User: The target is the chemotaxis protein CheW from Soehngenia longivitae, and the binder is an 89-residue helical minibinder. Here are the starting sequences.
Target: MVQVIVFSLNNKLFAIPTNKVSEITKSVASIKVPNAPYWVEGLINLRGNVVTLLNLSKILSIDDGLCYNSIIILNYEDDLLGLLVDNVEQVLDIKEERIQILKKEDNQNIMGIIDIDNNIINVLDIEKLIGQIENKA
Starting binder: MSEEKLKKLSSIVGKILEEVQEKSKGLRRIFKWLFNLDKVLEDIIEKSKKDKKELKKFIDEYLDALEMVNPGASEEIDKVKKEVKEILN

This is the structural model for those sequences.
């Protein structure tokens, strides 16, 4: 069993394993940093800790989010990073065999797909995504 | 603006960035992504060719963001803001 957090971004469903997530919070205004990378939304102060807020739609190269109501806080290499998303929908307990593994050539940023009642949920390899965009910066 | 003023401006902004970075242990990614010295200096040079008011606004906003990263450096950052104002005045 793998537990995942399911969230929406531009009417698409994505998931991240819960063991990567520190917390989920409602969106707050960020402070912009002049000339930051295009995928950085800004900086937020989360109870005295500085968190870099990332625009996940730009990291995924998909259309912009619709409402950006939620922030998913990740632990990434001892840093706190925030992902700006539309809504957190639910937490699912999924058997690993339900995650359909994608071919490497098709999409290197997705671990797999979960199909629930004809709804496709894209399971992200968020650490690989961040590592790739960081190497391009 | 003069080459002398540009060199002084770049020097004081670069120095405060390095000082804040040294005092901000554990924030490597923030400085790599958002407060990269070479990029900031390039931006200062480019904006210096256009409009002093826009250059001052850029530096002020940049220093405000840097202060959020390490509020313990507020006094040093405020001093740099005053120096920038005098140079660009």
């Amino acid at each position: 069993m793998v537990q995942v957090i399911v969230f929406s971004l531009n009417n698409k469903l994505f998931a991240i394993p819960t063991n990567k997530v520190s917390e989920i919070t409602k969106s707050v205004a960020s402070i912009k940093v002049p000339n930051a990378p295009y995928w950085v939304e800004g900086l937020i102060n989360l109870r005295g800790n500085v968190v870099t807020l990332l625009n996940l739609s730009k990291i995924l190269s998909i259309d912009d989010g619709l409402c950006y109501n939620s922030i998913i806080i990740l632990n990434y290499e001892d840093d706190l990073l925030g992902l700006l998303v539309d809504n957190v929908e639910q937490v699912l307990d999924i058997k690993e065999e339900r995650i359909q593994i994608l071919k490497k050539e098709d999409n290197q940023n997705i671990m797999g797909i979960i199909d629930i009642d004809n709804n496709i949920i894209n399971v992200l390899d968020i650490e690989k995504l961040i590592g790739q965009i960081e190497n391009k910066a | 603006m003069s080459e002398e003023k540009l060199k002084k401006l770049s020097s004081i902004v670069g120095k405060i960035l390095e000082e804040v970075q040294e005092k901000s242990k554990g924030l490597r990614r923030i400085f790599k992504w958002l407060f990269n010295l070479d990029k900031v200096l390039e931006d200062i040079i480019e904006k210096s060719k256009k409009d002093k008011k826009e250059l001052k606004k850029f530096i002020d906003e940049y220093l405000d963001a840097l202060e959020m990263v390490n509020p313990g450096a507020s006094e040093e950052i405020d001093k740099v803001k005053k120096e920038v104002k005098e140079i660009l005045n």
What kind of surface is the binder meant to hold?

Expert: CheW is an adaptor that links bacterial chemoreceptors to the kinase CheA. The site is mostly greasy: the target's Ile31, Val33, Pro34, Leu43, Ile44 and Val50 lie along one part, and Trp39, Thr52, Leu81 and Ile130 line another. At one edge sit acids: Glu77, Asp78, Asp79 and Glu134. The starting binder covers this mainly with its helices 2 and 4. All of it is computed, structures and outcomes alike: any change in binding described here is a prediction, and nobody has measured one.

User: Take G26H + R29M first. How would you classify its effect on binding: increased, decreased or unchanged?

Expert: Gly26, in a loop of the binder, hardly meets the target's Asp79. Arg29, on helix 2, packs on Tyr76 and Asp79 and forms salt bridges with Glu77, Asp79 and Glu134. Predicted effect: decreased, so the parent sequence stays as it was. His26 adds almost nothing, while Met29 packs only on Leu81. Losing a positive charge beside three acids is a likely reason, though the two substitutions aren't separated.

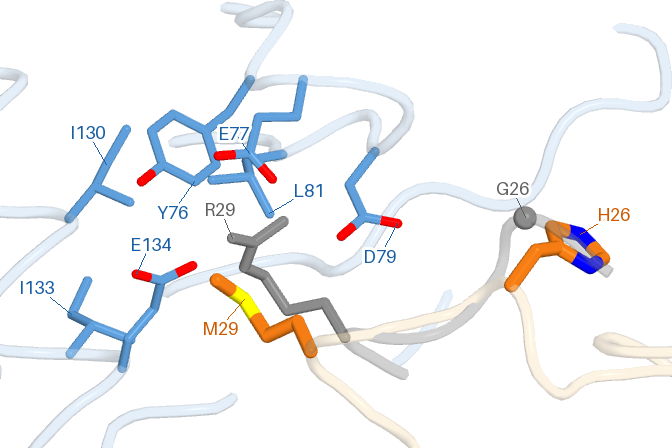
G26H and R29M with the target's Tyr76, Glu77, Asp79, Leu81, Ile130, Ile133 and Glu134; old side chains are gray, new ones orange and target residues blue. In every panel, a dashed line is a polar contact in that particular model; a bond that most other predictions lack is treated as absent in the text.

User: Now M68F, on helix 4. Is this variant worse at binding than the parent sequence?

Expert: Met68 packs on the target's Ile31, Leu43, Ile44 and Asn45. No, the variant is predicted to be better, and M68F is carried into the parent sequence. Phe68 keeps all four contacts and adds Val50, while the binder's Ile30 now reaches Leu43. A broad aromatic ring probably suits this greasy patch.

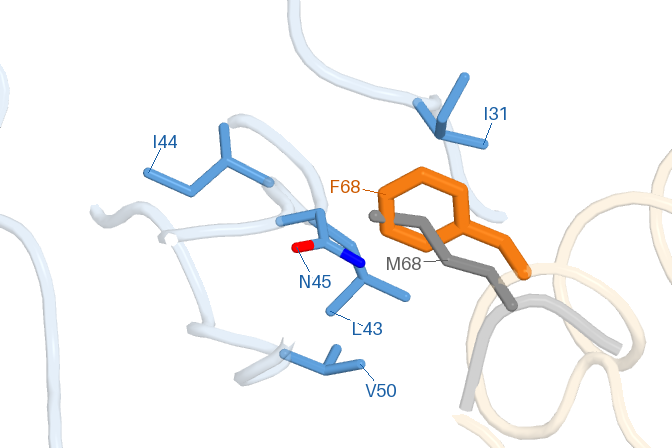
M68F with the target's Ile31, Leu43, Ile44, Asn45 and Val50.

User: Position 68 again, this time F68S. How does it look for binding?

Expert: Phe68 is packed on Ile31, Leu43, Ile44, Asn45 and Val50 of the target. The outlook is poor, with binding predicted to deteriorate sharply, so Phe68 stays. The model no longer settles on a trustworthy placement for the binder, which leaves no new contacts to read. Serine is small and polar, so it presumably can't fill the space the ring occupied.

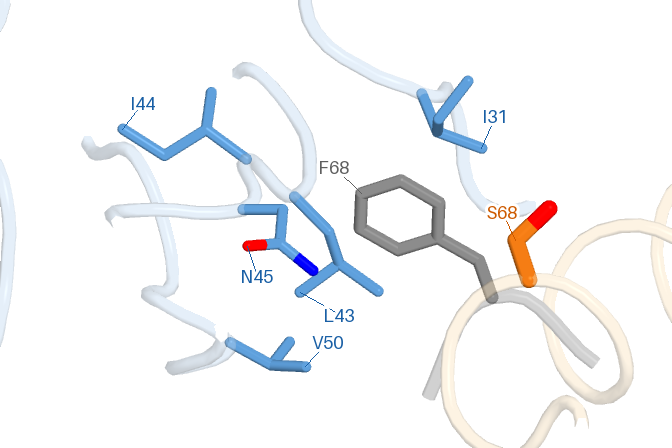
F68S, laid onto the parent's pose, with the target's Ile31, Leu43, Ile44, Asn45 and Val50.

User: And F68R, which is large but charged? Does it enhance binding to the target?

Expert: It replaces the same ring and the same five contacts. No, it is predicted to reduce binding by a wide margin, and the parent sequence is kept. Again the predicted placement can't be relied on. Arginine has the length, but its charge is likely a poor match for a mostly hydrophobic patch.

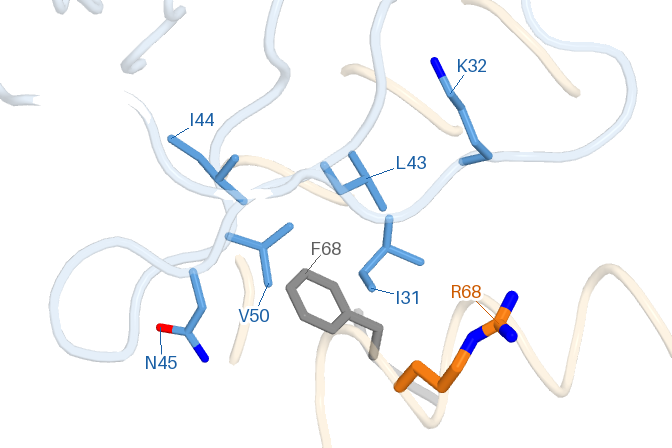
F68R with the target's Ile31, Lys32, Leu43, Ile44, Asn45 and Val50.

User: Consider F58L + A65L, both on helix 4. Does the pair make the association less stable?

Expert: Phe58 packs on the target's Pro34 and Asn35, and Ala65 on Val33. No, stability is predicted to be about the same, and neither substitution is adopted. Leu58 keeps Pro34 but loses Asn35, whereas Leu65 touches both Ile31 and Val33. Elsewhere, Arg29 gives up its salt bridge with Asp79. These gains and losses may roughly cancel.

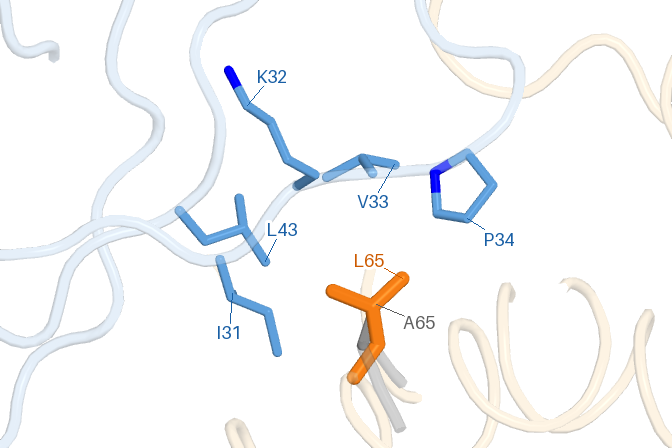
A65L with the target's Ile31, Lys32, Val33, Pro34 and Leu43.

User: What about W33V, in the middle of helix 2? Increased, decreased or unchanged binding?

Expert: Trp33 packs on the target's Trp39, Thr52, Leu81, Ile130 and Glu134. Predicted binding is strongly decreased, so the tryptophan remains. Val33 packs only on Pro37, and the neighboring Lys32 loses its salt bridge with Glu134. Valine is probably just too small to span the area the indole covered.

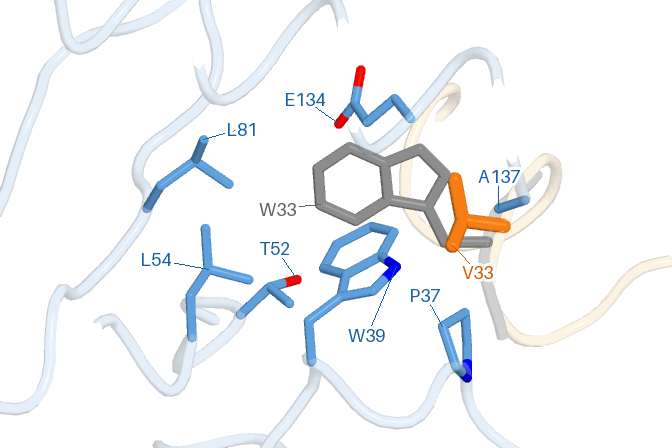
W33V with the target's Pro37, Trp39, Thr52, Leu54, Leu81, Glu134 and Ala137.

User: Next, F35I + E61I. Is that variant worse at binding than the parent sequence?

Expert: Phe35, on helix 2, packs on the target's Val33; Glu61, on helix 4, packs on Pro34. Yes, it is predicted to be far worse, and the parent sequence stands. Ile35 has only a glancing contact with Val33, while Ile61 still packs on Pro34. Ala65 also loses Val33. The smaller side chain at 35 may be to blame, but the pair doesn't isolate it.

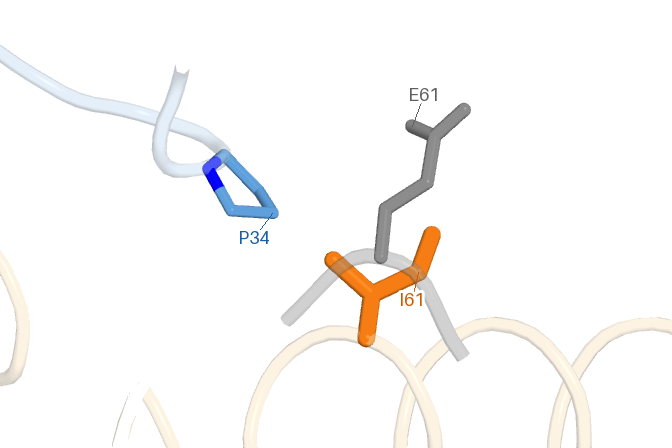
E61I with the target's Pro34.

User: L34Q puts a polar side chain on helix 2. How does it look?

Expert: Leu34 packs on the target's Val33, Ala36, Val40 and Leu43. The variant is unremarkable, with binding predicted to be unchanged, so leucine is retained. Gln34 keeps all four contacts and adds a hydrogen bond to Thr52. Glutamine is similar in length to leucine, which may be why the polar swap costs so little.

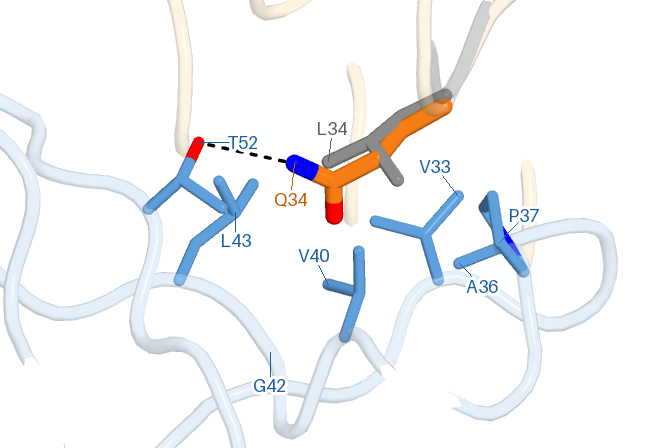
L34Q with the target's Val33, Ala36, Pro37, Val40, Gly42, Leu43 and Thr52.

User: Back on helix 4, does A65K + V69L enhance binding?

Expert: Ala65 packs on the target's Val33, and Val69 has only slight contact with Leu43 and Val50. No, the pair is predicted to reduce binding severely, and neither substitution is kept. The model gives no dependable placement, so there are no new contacts to interpret. A lysine charge near Val33 is a plausible problem, but V69L came with it and could share the blame.

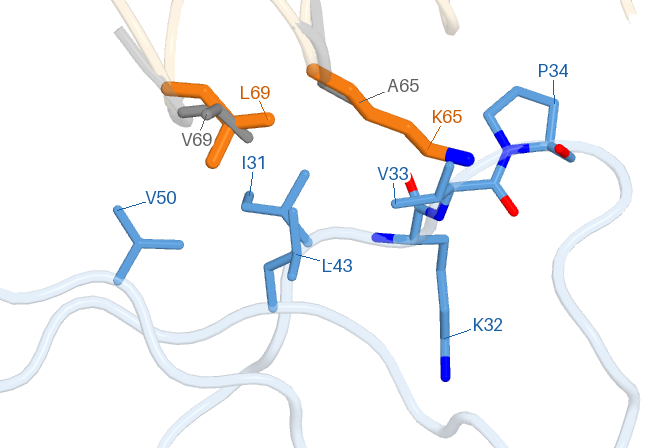
V69L and A65K, laid onto the parent's pose, with the target's Ile31, Lys32, Val33, Pro34, Leu43 and Val50.

User: If valine is too small at 33, try W33Y, which stays aromatic. Does it make the association less stable?

Expert: The tryptophan it replaces still packs on Trp39, Thr52, Leu81, Ile130 and Glu134 of the target. Yes, the association is predicted to be much less stable, and Trp33 stays. Tyr33 gains a hydrogen bond to Glu134 and packs on Glu134 and Ala137, but it leaves the other four residues. Lys32 loses its salt bridge with Glu134 as well. An aromatic ring alone seems not to be enough; the larger size of tryptophan appears to matter.

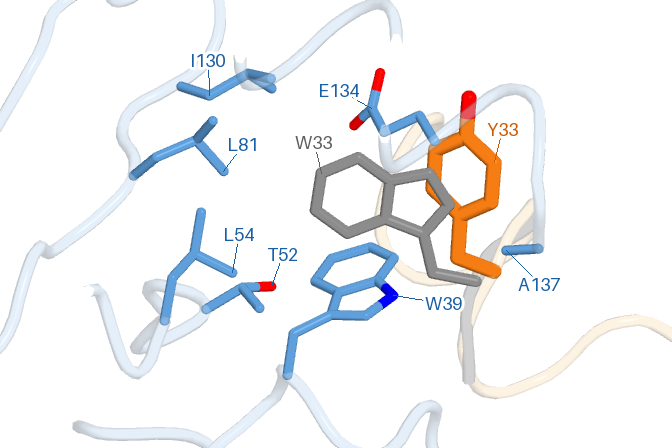
W33Y with the target's Trp39, Thr52, Leu54, Leu81, Ile130, Glu134 and Ala137.

User: How would you classify L34F + F68R?

Expert: Leu34 packs on the target's Val33, Ala36, Val40 and Leu43; Phe68 covers Ile31, Leu43, Ile44, Asn45 and Val50. Predicted binding is strongly decreased, so both old residues stay. Phe34 keeps its contacts and adds Thr52, but Arg68 holds only Ile31. F68R alone was already predicted to be very damaging, so this variant can't tell us what L34F does.

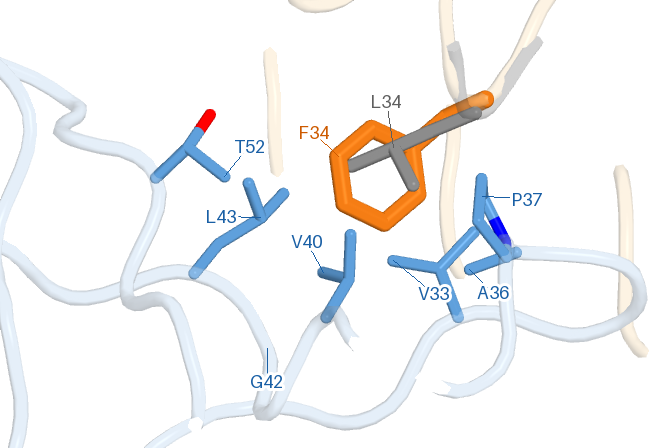
L34F with the target's Val33, Ala36, Pro37, Val40, Gly42, Leu43 and Thr52.

User: Then take L34F by itself. Is it worse than the parent sequence?

Expert: Leu34 has the same four contacts as before. Yes, the variant is predicted to be far worse, and leucine is kept. Yet Phe34 holds all four and adds the target's Pro37 and Thr52, so the contact list doesn't explain the drop. The extra bulk may fit badly, but that is only a guess.

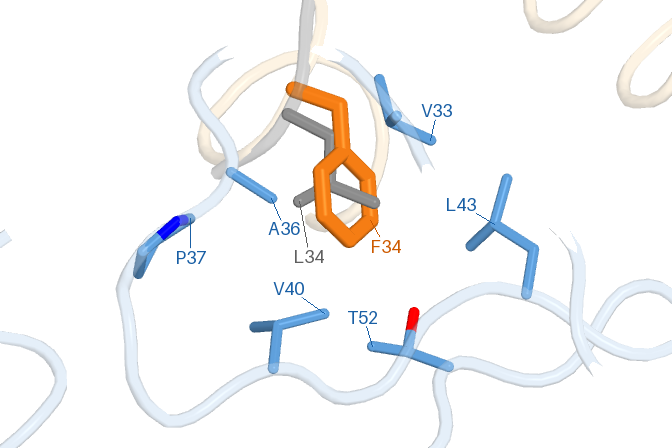
L34F with the target's Val33, Ala36, Pro37, Val40, Leu43 and Thr52.

User: Now D43Y + F58T, on helices 3 and 4. How does that look?

Expert: Asp43 packs on the target's Asn35 and hydrogen-bonds to it, while Phe58 packs on Pro34 and Asn35. It looks promising: binding is predicted to improve, and both substitutions join the parent sequence. Tyr43 packs on Pro34 and Asn35, and Thr58 keeps Pro34. The binder's Tyr62 now packs on Val33 and Pro34, and its side chain hydrogen-bonds to the backbone of Pro34. Aromatic rings often pack well on proline, which may help, but the two changes can't be credited separately.

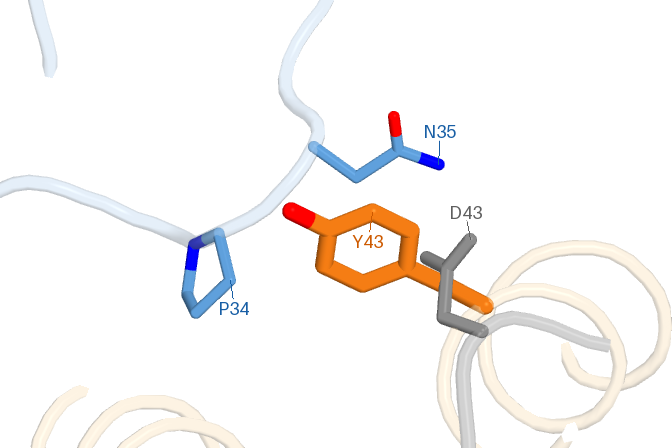
D43Y with the target's Pro34 and Asn35.

User: Does W33V enhance binding in this newer parent sequence?

Expert: Trp33 makes the same five contacts here, with Trp39, Thr52, Leu81, Ile130 and Glu134 of the target. No, W33V is again predicted to reduce binding greatly, and the parent sequence is unchanged. Val33 reaches Pro37, Trp39 and Ala137. Arg28 gains a salt bridge with Asp78, but Arg29 loses its own with Asp79, and Ile30 loses Leu43 and Val50. As before, valine is probably too small.

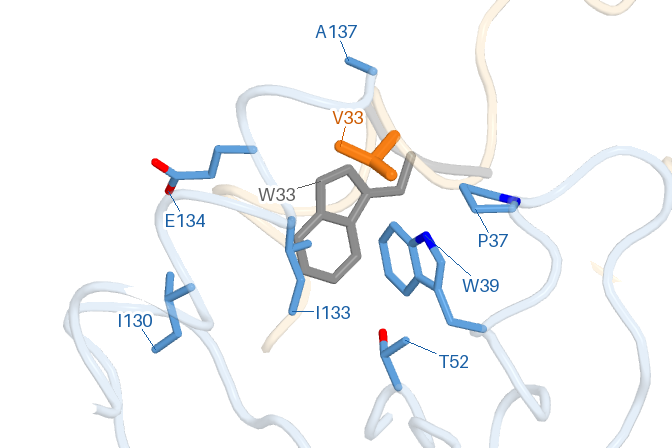
W33V with the target's Pro37, Trp39, Thr52, Ile130, Ile133, Glu134 and Ala137.

User: E61R reverses a charge on helix 4. Does it make the association less stable?

Expert: Glu61 packs on the target's Pro34. No, stability is predicted to be about the same, and glutamate stays. Arg61 packs on Pro34 too. With no salt bridge made before or after, the sign of the charge seems to matter little here.

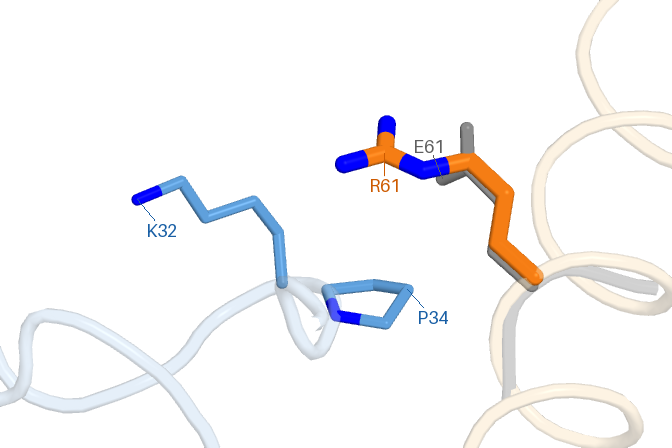
E61R with the target's Lys32 and Pro34.

User: L34I keeps position 34 greasy and the same size. Increased, decreased or unchanged?

Expert: Leu34 packs on the target's Val33, Ala36, Val40 and Leu43. Predicted binding is strongly decreased, so leucine remains. The whole pose shifts: Ile34 lands on Pro37 and Ala137, and Arg29 loses Tyr76 and its salt bridges with Glu77 and Asp79. Isoleucine matches leucine in size and greasiness, so the side chain's shape probably counts.

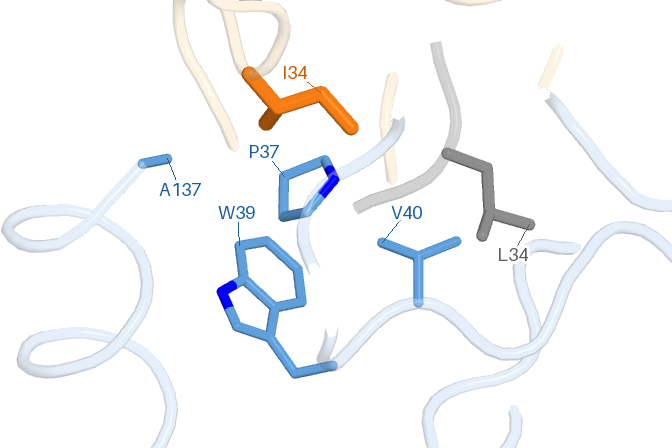
L34I, with the old binder laid onto the new pose, and the target's Pro37, Trp39, Val40 and Ala137.

User: Is I30L, also on helix 2, worse than the parent sequence?

Expert: Ile30 packs on the target's Leu43 and Val50. No, the two are predicted to be comparable, and isoleucine is kept. Leu30 holds Leu43 but loses Val50. Both side chains are greasy and equal in size, which fits the small effect.

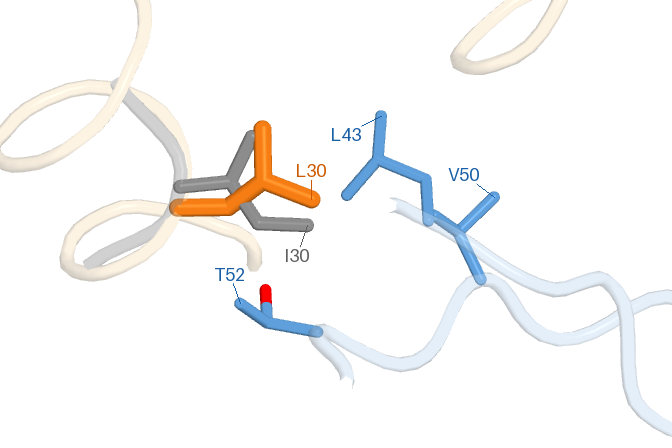
I30L with the target's Leu43, Val50 and Thr52.

User: How does R28Q look, at the acidic edge?

Expert: Arg28 only grazes the target's Asp79. It is unremarkable, with binding predicted to be unchanged, so arginine stays. Gln28 has no lasting contact with the target. Phe68 picks up Val50 while Tyr43 loses Pro34. Since Arg28 contributed little, removing its charge plausibly costs little.

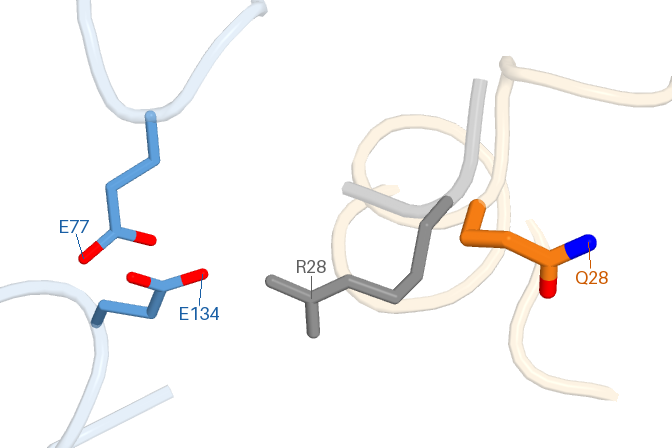
R28Q with the target's Glu77 and Glu134.

User: And Y62H, on helix 4: does it enhance binding?

Expert: Tyr62 packs on the target's Val33 and Pro34, and its side chain hydrogen-bonds to the backbone of Pro34. No, the variant is predicted to reduce binding by a large margin, and tyrosine stays. His62 keeps only the packing on Pro34, and Thr58 loses its contact there. Histidine's smaller ring probably covers less of this spot.

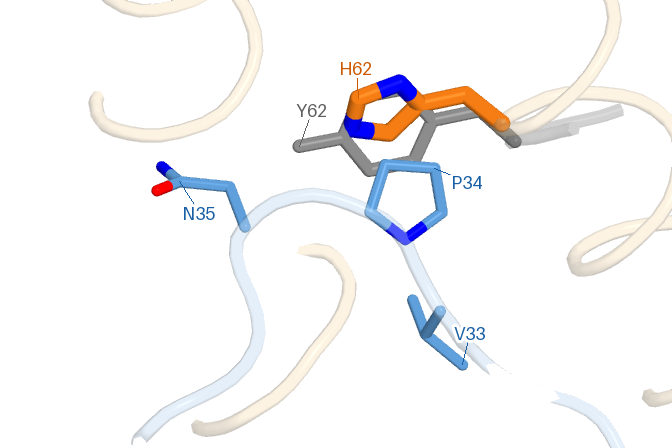
Y62H with the target's Val33, Pro34 and Asn35.

User: Which sequence is the best overall, then?

Expert: The parent sequence as it now stands, which carries M68F, D43Y and F58T and is predicted to bind better than the starting binder.
Best design: MSEEKLKKLSSIVGKILEEVQEKSKGLRRIFKWLFNLDKVLEYIIEKSKKDKKELKKTIDEYLDALEFVNPGASEEIDKVKKEVKEILN

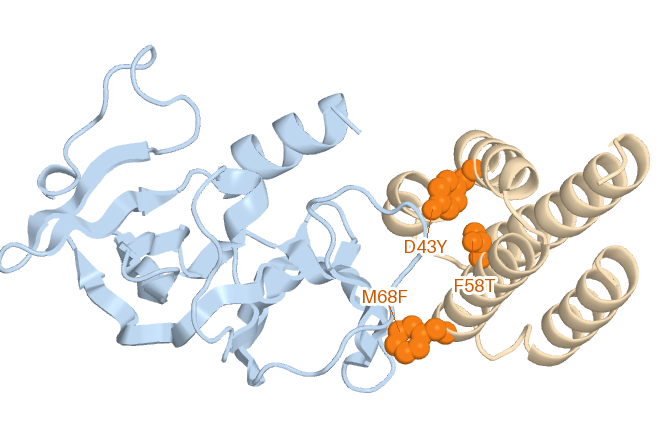
The whole final complex, with the target pale blue, the binder pale orange and the side chains that differ from the start as orange spheres.

User: So what does this target want from a binder?

Expert: The predictions favor a large aromatic anchor at each end of the greasy surface. At 33 that means tryptophan, among the target's Trp39, Thr52, Leu81 and Ile130; valine and tyrosine both fall far short. At 68 it means phenylalanine, over Ile31, Leu43 and Ile44; methionine is weaker, and serine and arginine are predicted to be very poor.

Position 34 needs the right shape more than greasiness: leucine and glutamine do equally well, while phenylalanine and isoleucine do badly. Around Pro34, keep Tyr62. Tyr43 with Thr58 is favored as a pair, though neither is proven alone.

Facing the acids, keep Arg29, with the caution that its loss was only tested alongside G26H. Lys32, which pairs with Glu134, was never substituted itself. Positions 28, 30 and 61 tolerate the single swaps tried: glutamine, leucine and arginine respectively.

Avoid charge at 68, and be wary of lysine at 65 and isoleucine at 35, where paired substitutions leave the cause open. Finally, don't judge by contacts alone: L34F adds some and is still predicted to be much worse.